A minibinder against Vibrio DsbA/DsbL

The starting design was a 93-residue minibinder that laid two helices and a short strand against the thiol:disulfide interchange protein DsbA/DsbL of the Vibrio harveyi group. Every structure and effect described here was predicted, and none rests on a binding measurement.

Target sequence: PKQGKQYEVLPVSLQEYDLAPLTEAFALTCGHCRSMEEFVPQIESLTDQSVEKMHVTFNESAQVSAIIFYTAVMQLESTPDKAFMADLFTAVQMGADATAEERQIAVEKAFESRNLISPYHLDEAQQKTLFEYITKAEAITTRGQINSVPAFIVN

Starting sequence: NEKQAEKNKKKRKRLRKEEEKYVGLFSGEEIEEITLIAIKRETKYIVEGVKEVREEKRRLRKKGKKASEHAIVVFTFRAAYVEVLPEEHKKKQ

Modelled complex:
Amino acid sequence: PKQGKQYEVLPVSLQEYDLAPLTEAFALTCGHCRSMEEFVPQIESLTDQSVEKMHVTFNESAQVSAIIFYTAVMQLESTPDKAFMADLFTAVQMGADATAEERQIAVEKAFESRNLISPYHLDEAQQKTLFEYITKAEAITTRGQINSVPAFIVN
Amino acid sequence: NEKQAEKNKKKRKRLRKEEEKYVGLFSGEEIEEITLIAIKRETKYIVEGVKEVREEKRRLRKKGKKASEHAIVVFTFRAAYVEVLPEEHKKKQ
């Protein structure tokens, strides 16, 4: 790969955000990101590095999805495992035929089946913590100049 | 910084317009297949890019220089379209 064609070196440091050595920037609304999930184990094996995730906040749709993702991260204090990620992608990408109620039920089931509190039932303290995660993600998205997903940040 | 955010927004708009041009050239089934091929190729580039960034950082440290800190490897339809054009796709079959 060539710098400027498939990857870019950032003009600013992201060290203050304490990103993992290999971080995937993604969105739960992104079909390509969902497809990339099948290849993450290969990336991990060949680089000998765990792939951690961060959710982008490009627009309102991504911001709503980030709330779901970071509700999980906040409670796990880690990237959700592959099965949890698959359930979240499924719930978010149910398609035009699904009602808002059906999407909410799918999200709630994904959290509650793991004994986690869903985004719809967070208390005020949890909402404050969630906001901190979202603010950090927004700063990384902007300063990292992340304009397309999936993207991989090599720290 | 609000100035960087505005630059990013303009770039995202341009990339979206460019992607729309290429998506219109293919059927939905062709887009799915091209996307899978592109993701497999992007996976190779990610692995190679990670190794290259690590090597460059190691080289700079040996010289006592501060390494530039972060690289982003991204997938875009422009890159996928160029690298998996129908002729190249057909040859891979």
């Amino acid at each position: 790969p060539k710098q400027g064609k498939q990857y870019e070196v950032l003009p600013v440091s992201l060290q203050e955000y304490d990103l993992a050595p290999l971080t995937e920037a993604f969105a739960l609304t992104c079909g390509h990101c969902r497809s990339m999930e099948e290849f993450v184990p290969q990336i991990e094996s060949l680089t000998d590095q765990s792939v951690e995730k961060m959710h982008v906040t490009f627009n309102e749709s991504a911001q709503v999805s980030a709330i779901i993702f970071y509700t999980a991260v906040m409670q796990l204090e880690s990237t959700p495992d592959k099965a949890f990620m698959a359930d979240l992608f499924t719930a978010v990408q149910m398609g035009a035929d699904a009602t808002a109620e059906e999407r909410q039920i799918a999200v709630e089931k994904a959290f509650e089946s793991r004994n986690l509190i869903s985004p719809y039932h967070l208390d005020e303290a949890q909402q404050k913590t969630l906001f901190e995660y979202i603010t950090k993600a927004e700063a990384i998205t902007t300063r990292g100049q992340i304009n397309s997903v999936p993207a991989f940040i090599v720290n | 910084n609000e100035k960087q955010a505005e630059k990013n927004k303009k770039k995202r708009k341009r990339l979206r317009k460019e992607e729309e041009k290429y998506v219109g050239l293919f059927s939905g089934e062709e887009i799915e297949e091209i996307t899978l091929i592109a993701i497999k190729r992007e996976t190779k580039y990610i692995v190679e890019g990670v190794k290259e960034v690590r090597e460059e950082k190691r080289r700079l440290r040996k010289k006592g220089k501060k390494a530039s800190e972060h690289a982003i490897v991204v997938f875009t339809f422009r890159a996928a379209y160029v690298e998996v054009l129908p002729e190249e796709h057909k040859k891979k079959q």

Binder helix 2 ran along a largely hydrophobic surface that included target Met36, Phe39, Ile43 and Phe152, while helix 1 met target Thr142, Gln145 and Asn147. The binder's strand and preceding loop formed backbone hydrogen bonds with the target, and Phe77 in helix 3 rested on target His32.

The first design, E19Q/I39V, was predicted to destabilize the complex. Binder position 19 in helix 1 lost a marginal contact with target His32. In helix 2, Val39 kept the isoleucine's partners, target Ser35, Met36 and Phe39, and added His32. The smaller side chain may have filled this site less well, although the mutations were not tested separately.

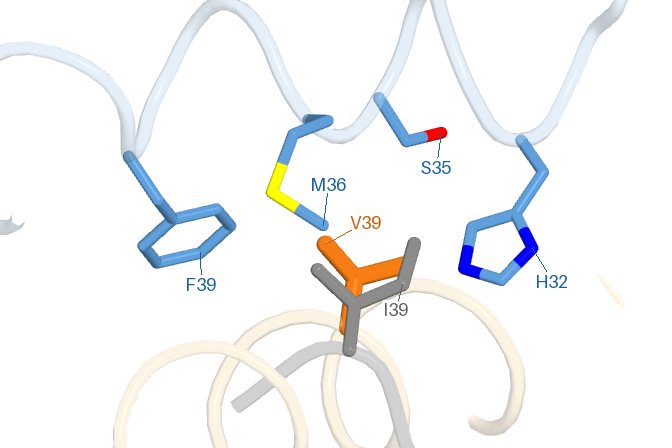
I39V beside target His32, Ser35, Met36 and Phe39, with the old side chain gray, the new one orange and target residues blue. The close-ups each come from a single predicted structure, whose polar contacts are dashed; the description keeps to bonds found in a majority of the models.

A5R/S68G left predicted stability about the same and was not kept. In helix 1, Arg5 formed a salt bridge with target Glu138, where alanine had only grazed target Thr142. In the loop, Gly68 lost the serine's faint contact with target Val9, and binder His70 stopped packing against target Leu10.

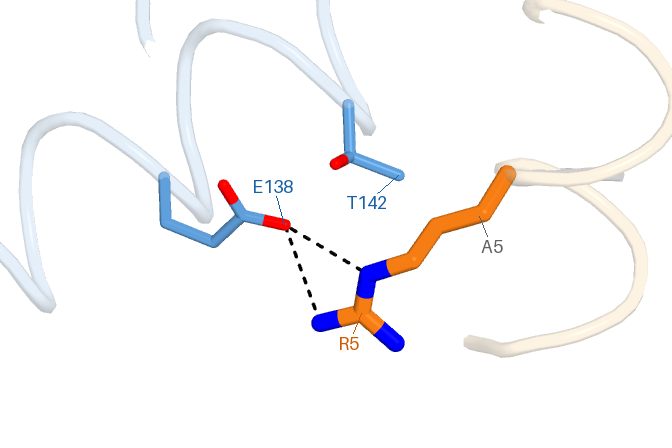
A5R with target Glu138 and Thr142.

For E48D/E52R, the prediction was a destabilized complex. Both sites lay in helix 2. Binder Asp48 still touched target Pro1, but Arg52 merely leaned on target Tyr7, to which the glutamate had hydrogen-bonded. Losing that acceptor may have contributed.

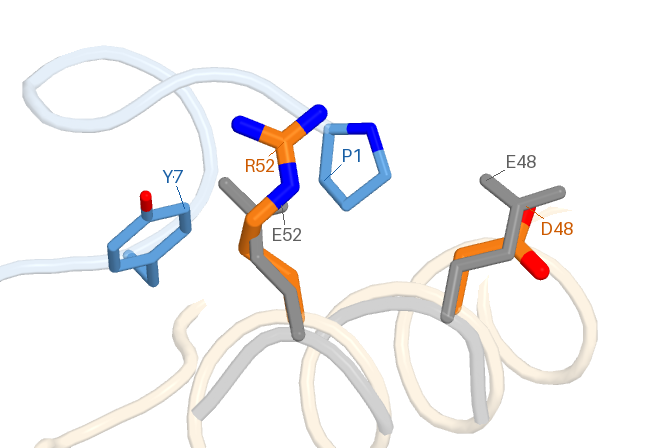
E48D and E52R with target Pro1 and Tyr7.

R12E was predicted to destabilize the complex. Arg12 in helix 1 had lain against target Phe58 and hydrogen-bonded to target Asn147, whereas glutamate found no lasting partner. Binder Gln4, Asn8 and Leu15 also lost contacts, suggesting that the long arginine helped seat the helix.

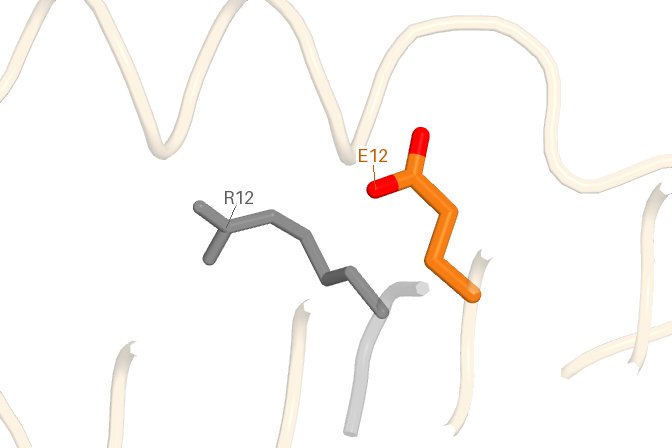
R12E, with the old binder laid onto the new pose and no target residue near enough to draw.

F77T, in helix 3, also destabilized the modelled complex. Threonine still reached target His32, but probably offered it less surface than the aromatic ring had. Farther away, binder Gln4 and Asn8 lost their hold on target Thr142.

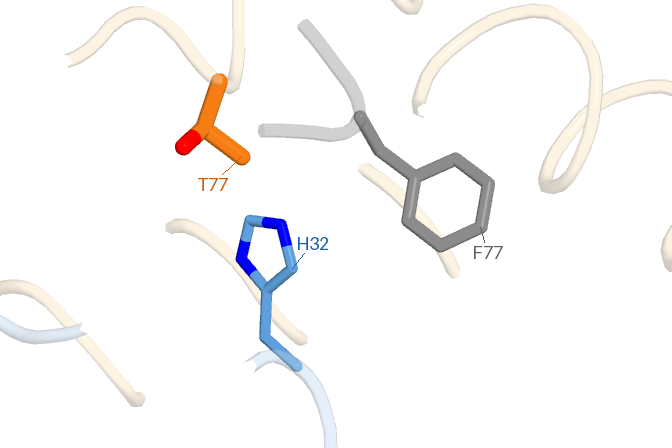
F77T with target His32, the old binder laid onto the new pose.

With N8V/L15S in helix 1, destabilization was again predicted. Binder Val8 packed against target Phe58 and Asn147 but could not reproduce the asparagine's hydrogen bond to the backbone of target Thr142. The short Ser15 gave up the leucine's contact with target Asn147. Either loss could have mattered.

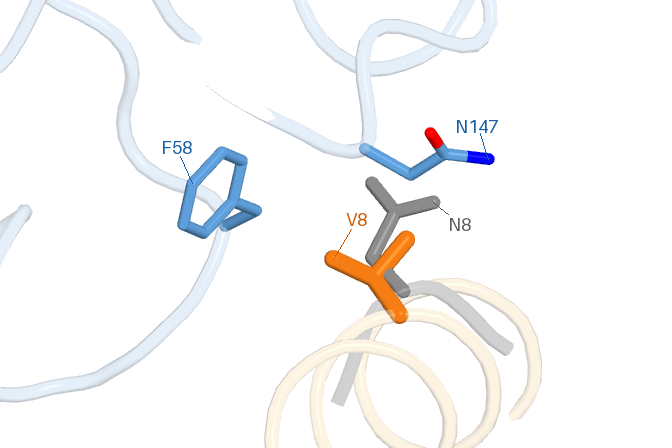
N8V with target Phe58 and Asn147, the old binder laid onto the new pose.

I46R was predicted to destabilize the complex severely. Ile46, midway along helix 2, had nestled against target Ile43 and Phe152. The mutant could not be placed reliably, so its contacts were unknown, but a long, charged side chain presumably suited this nonpolar site poorly.

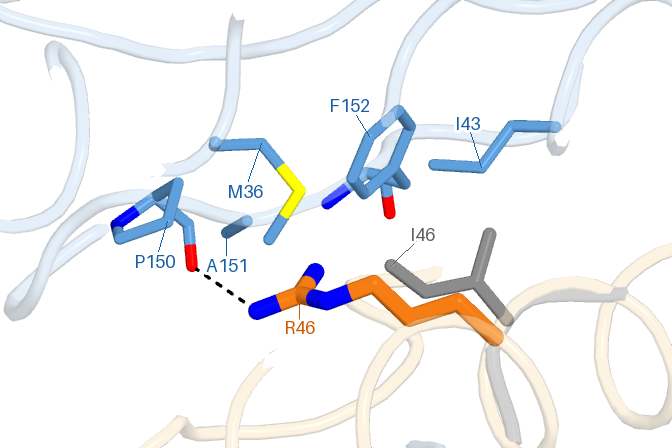
I46R with target Met36, Ile43, Pro150, Ala151 and Phe152.

Q4N/E83Y destabilized the predicted complex, leaving the starting design as the running best. In helix 1, Gln4 had spanned target Thr142 and Gln145, while the shorter asparagine scarcely reached Gln145, and binder Asn8 lost its hydrogen bond. In helix 3, Tyr83 gave up the glutamate's glancing contact with target Gln6.

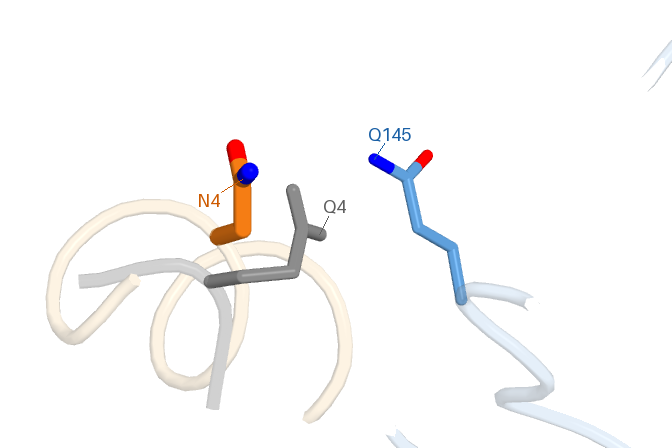
Q4N with target Gln145, the old binder laid onto the new pose.

A71H was predicted to stabilize the complex greatly and became the running best. In the loop before the strand, Ala71 had shared a backbone hydrogen bond with target Val154; histidine instead packed against target Val9. Binder Ile72 now paired with the backbone of target Leu10, originally the partner of binder His70, and helix 2 gained contacts with target Pro1 and Leu22. The benefit may therefore have come from a shift in strand register more than from the imidazole ring's own contact.

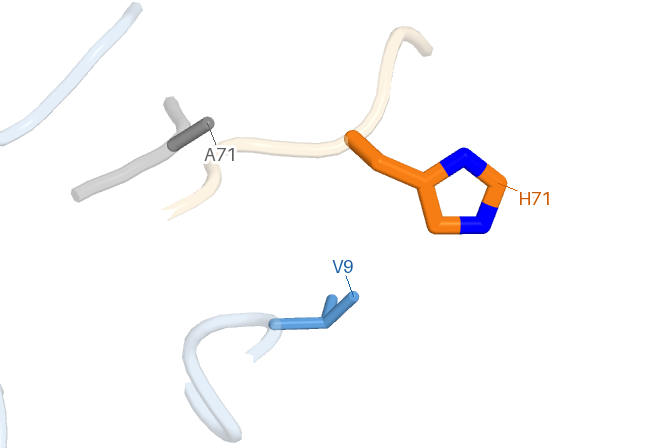
A71H with target Val9, the old binder laid onto the new pose.

On that background, L36D was predicted to destabilize the complex strongly and was dropped. Leu36 in helix 2 had covered target Phe39, but aspartate made no persistent contact. A short carboxylate was probably a poor partner for the nonpolar ring.

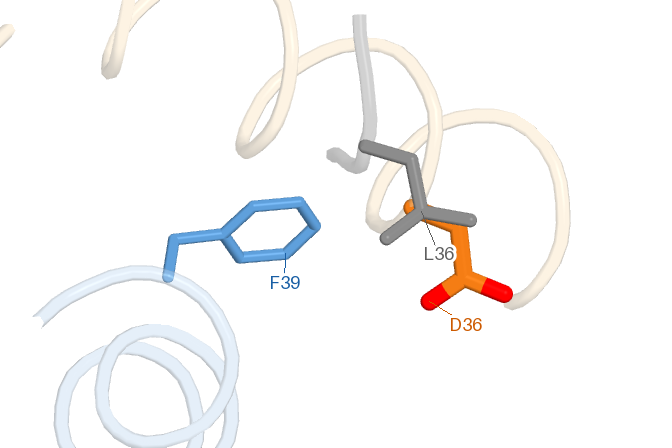
L36D with target Phe39.

E42F/H71K stabilized the modelled complex and became the running best. Glu42 in helix 2 had only skimmed target Met36, Pro150, Ala151 and Phe152, whereas phenylalanine packed against all but Ala151. Binder Lys71 preserved the contact with target Val9. Filling the hydrophobic patch was a plausible cause, although neither mutation was tried alone.

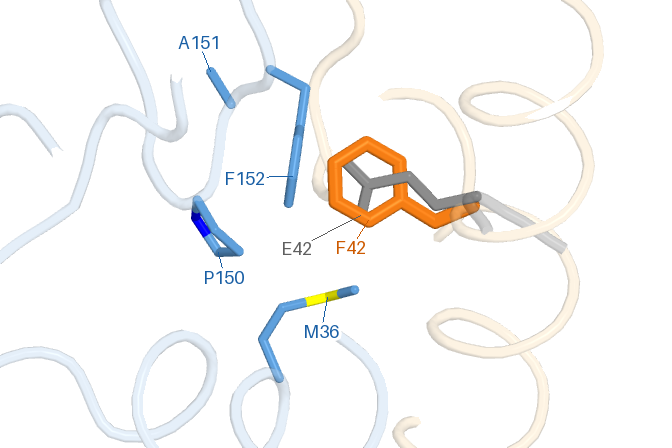
E42F with target Met36, Pro150, Ala151 and Phe152.

L15F/F75V made no appreciable difference to predicted stability and was set aside. In helix 1, Phe15 lost what had become a marginal contact with target Asn147. On the strand, Phe75 had by now settled against target Pro1, Tyr7 and Val154. Valine surrendered that packing but kept the backbone hydrogen bond with target Phe152, hinting that the ring was dispensable.

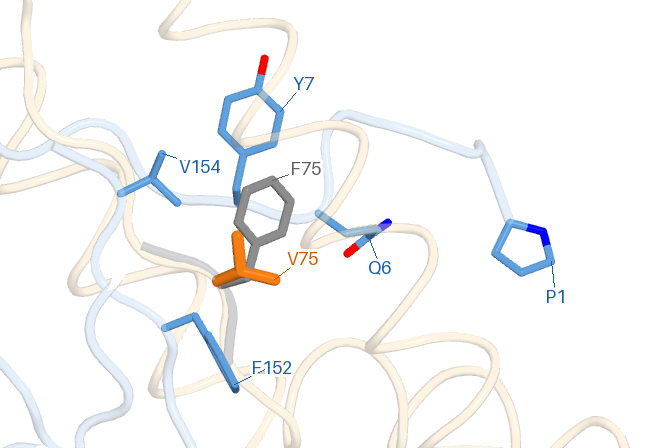
F75V with target Pro1, Gln6, Tyr7, Phe152 and Val154.

R78H/P86K, both in helix 3, was predicted to stabilize the complex and was carried forward. Binder His78 only brushed target Ser148, against which arginine had packed, and position 86 had no stable target contact before or after. These contacts did not explain the gain; removing a proline may have favored the helix itself.

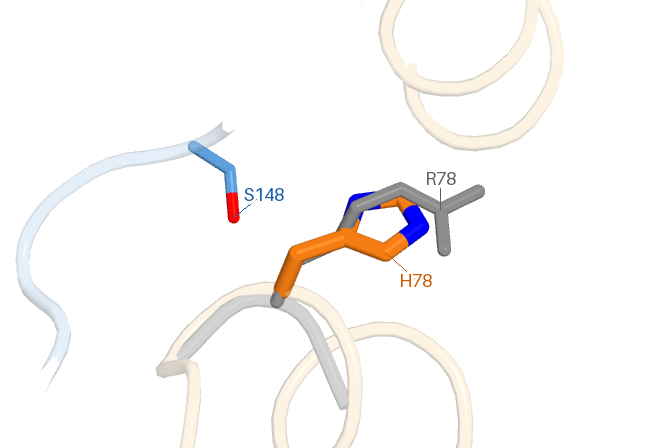
R78H with target Ser148.

Against this running best, Q4R/Y81F was predicted to destabilize the complex. Binder Arg4 touched target Pro11 instead of Thr142 and Gln145, and its helix 1 neighbors Asn8 and Lys11 came away from target Asn147. In helix 3, Phe81 lacked the tyrosine's contact with target His32. Either disturbance could have been responsible.

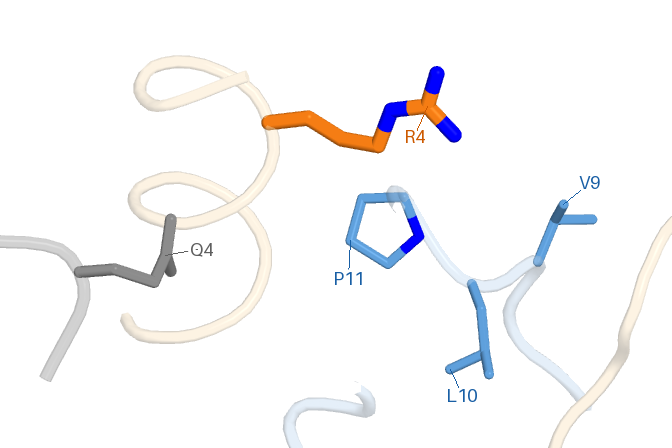
Q4R with target Val9, Leu10 and Pro11, the old binder laid onto the new pose.

N8T/F75Y likewise destabilized the computed complex. Binder Thr8 touched target Gln145 but lost the hydrogen bond to target Thr142, and other helix 1 contacts fell away. On the strand, Tyr75 kept its backbone pairing and its packing against target Tyr7 and Val154, but left Pro1. The loss at position 8 echoed N8V, though both came with a second mutation.

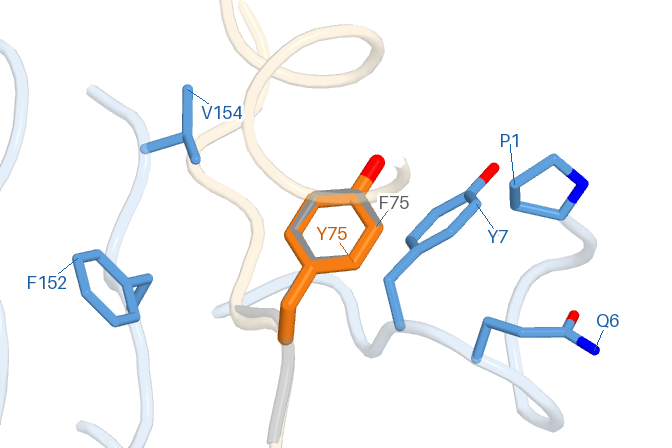
F75Y with target Pro1, Gln6, Tyr7, Phe152 and Val154.

The best design overall carried E42F/A71K/R78H/P86K. It was predicted to form a far more stable complex than the starting design, with a confidently modelled interface.

Final sequence: NEKQAEKNKKKRKRLRKEEEKYVGLFSGEEIEEITLIAIKRFTKYIVEGVKEVREEKRRLRKKGKKASEHKIVVFTFHAAYVEVLKEEHKKKQ

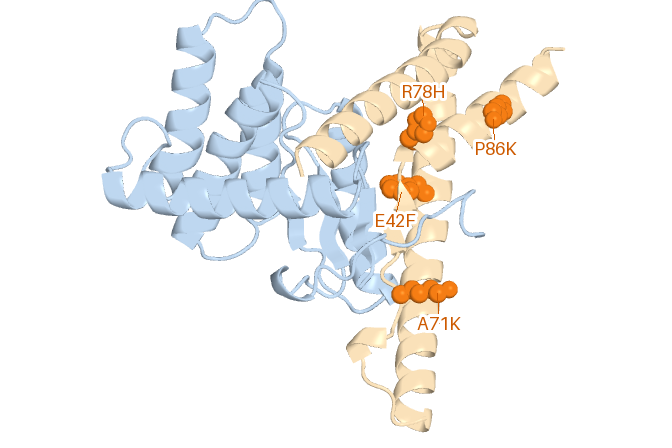
The whole final complex, with the target pale blue, the binder pale orange and side chains that differ from the start as orange spheres.

The predictions favored a hydrophobic face on binder helix 2: Leu36 against target Phe39, Ile46 against target Ile43 and Phe152, and probably Ile39 and Phe42 around target Met36. The charged replacements at 36 and 46 were the clearest things to avoid. They also favored backbone pairing of binder residues 72 to 77 with target Glu8, Leu10, Pro150, Phe152 and Val154, with histidine or lysine rather than alanine at binder position 71, beside target Val9.

In helix 1, the predictions preferred arginine to glutamate at position 12 and, less certainly, favored retaining the amides Gln4 and Asn8 near target Thr142. At binder position 77, facing target His32, an aromatic ring fared better than threonine, whereas position 75 appeared to tolerate a smaller hydrophobic side chain with its backbone pairing intact.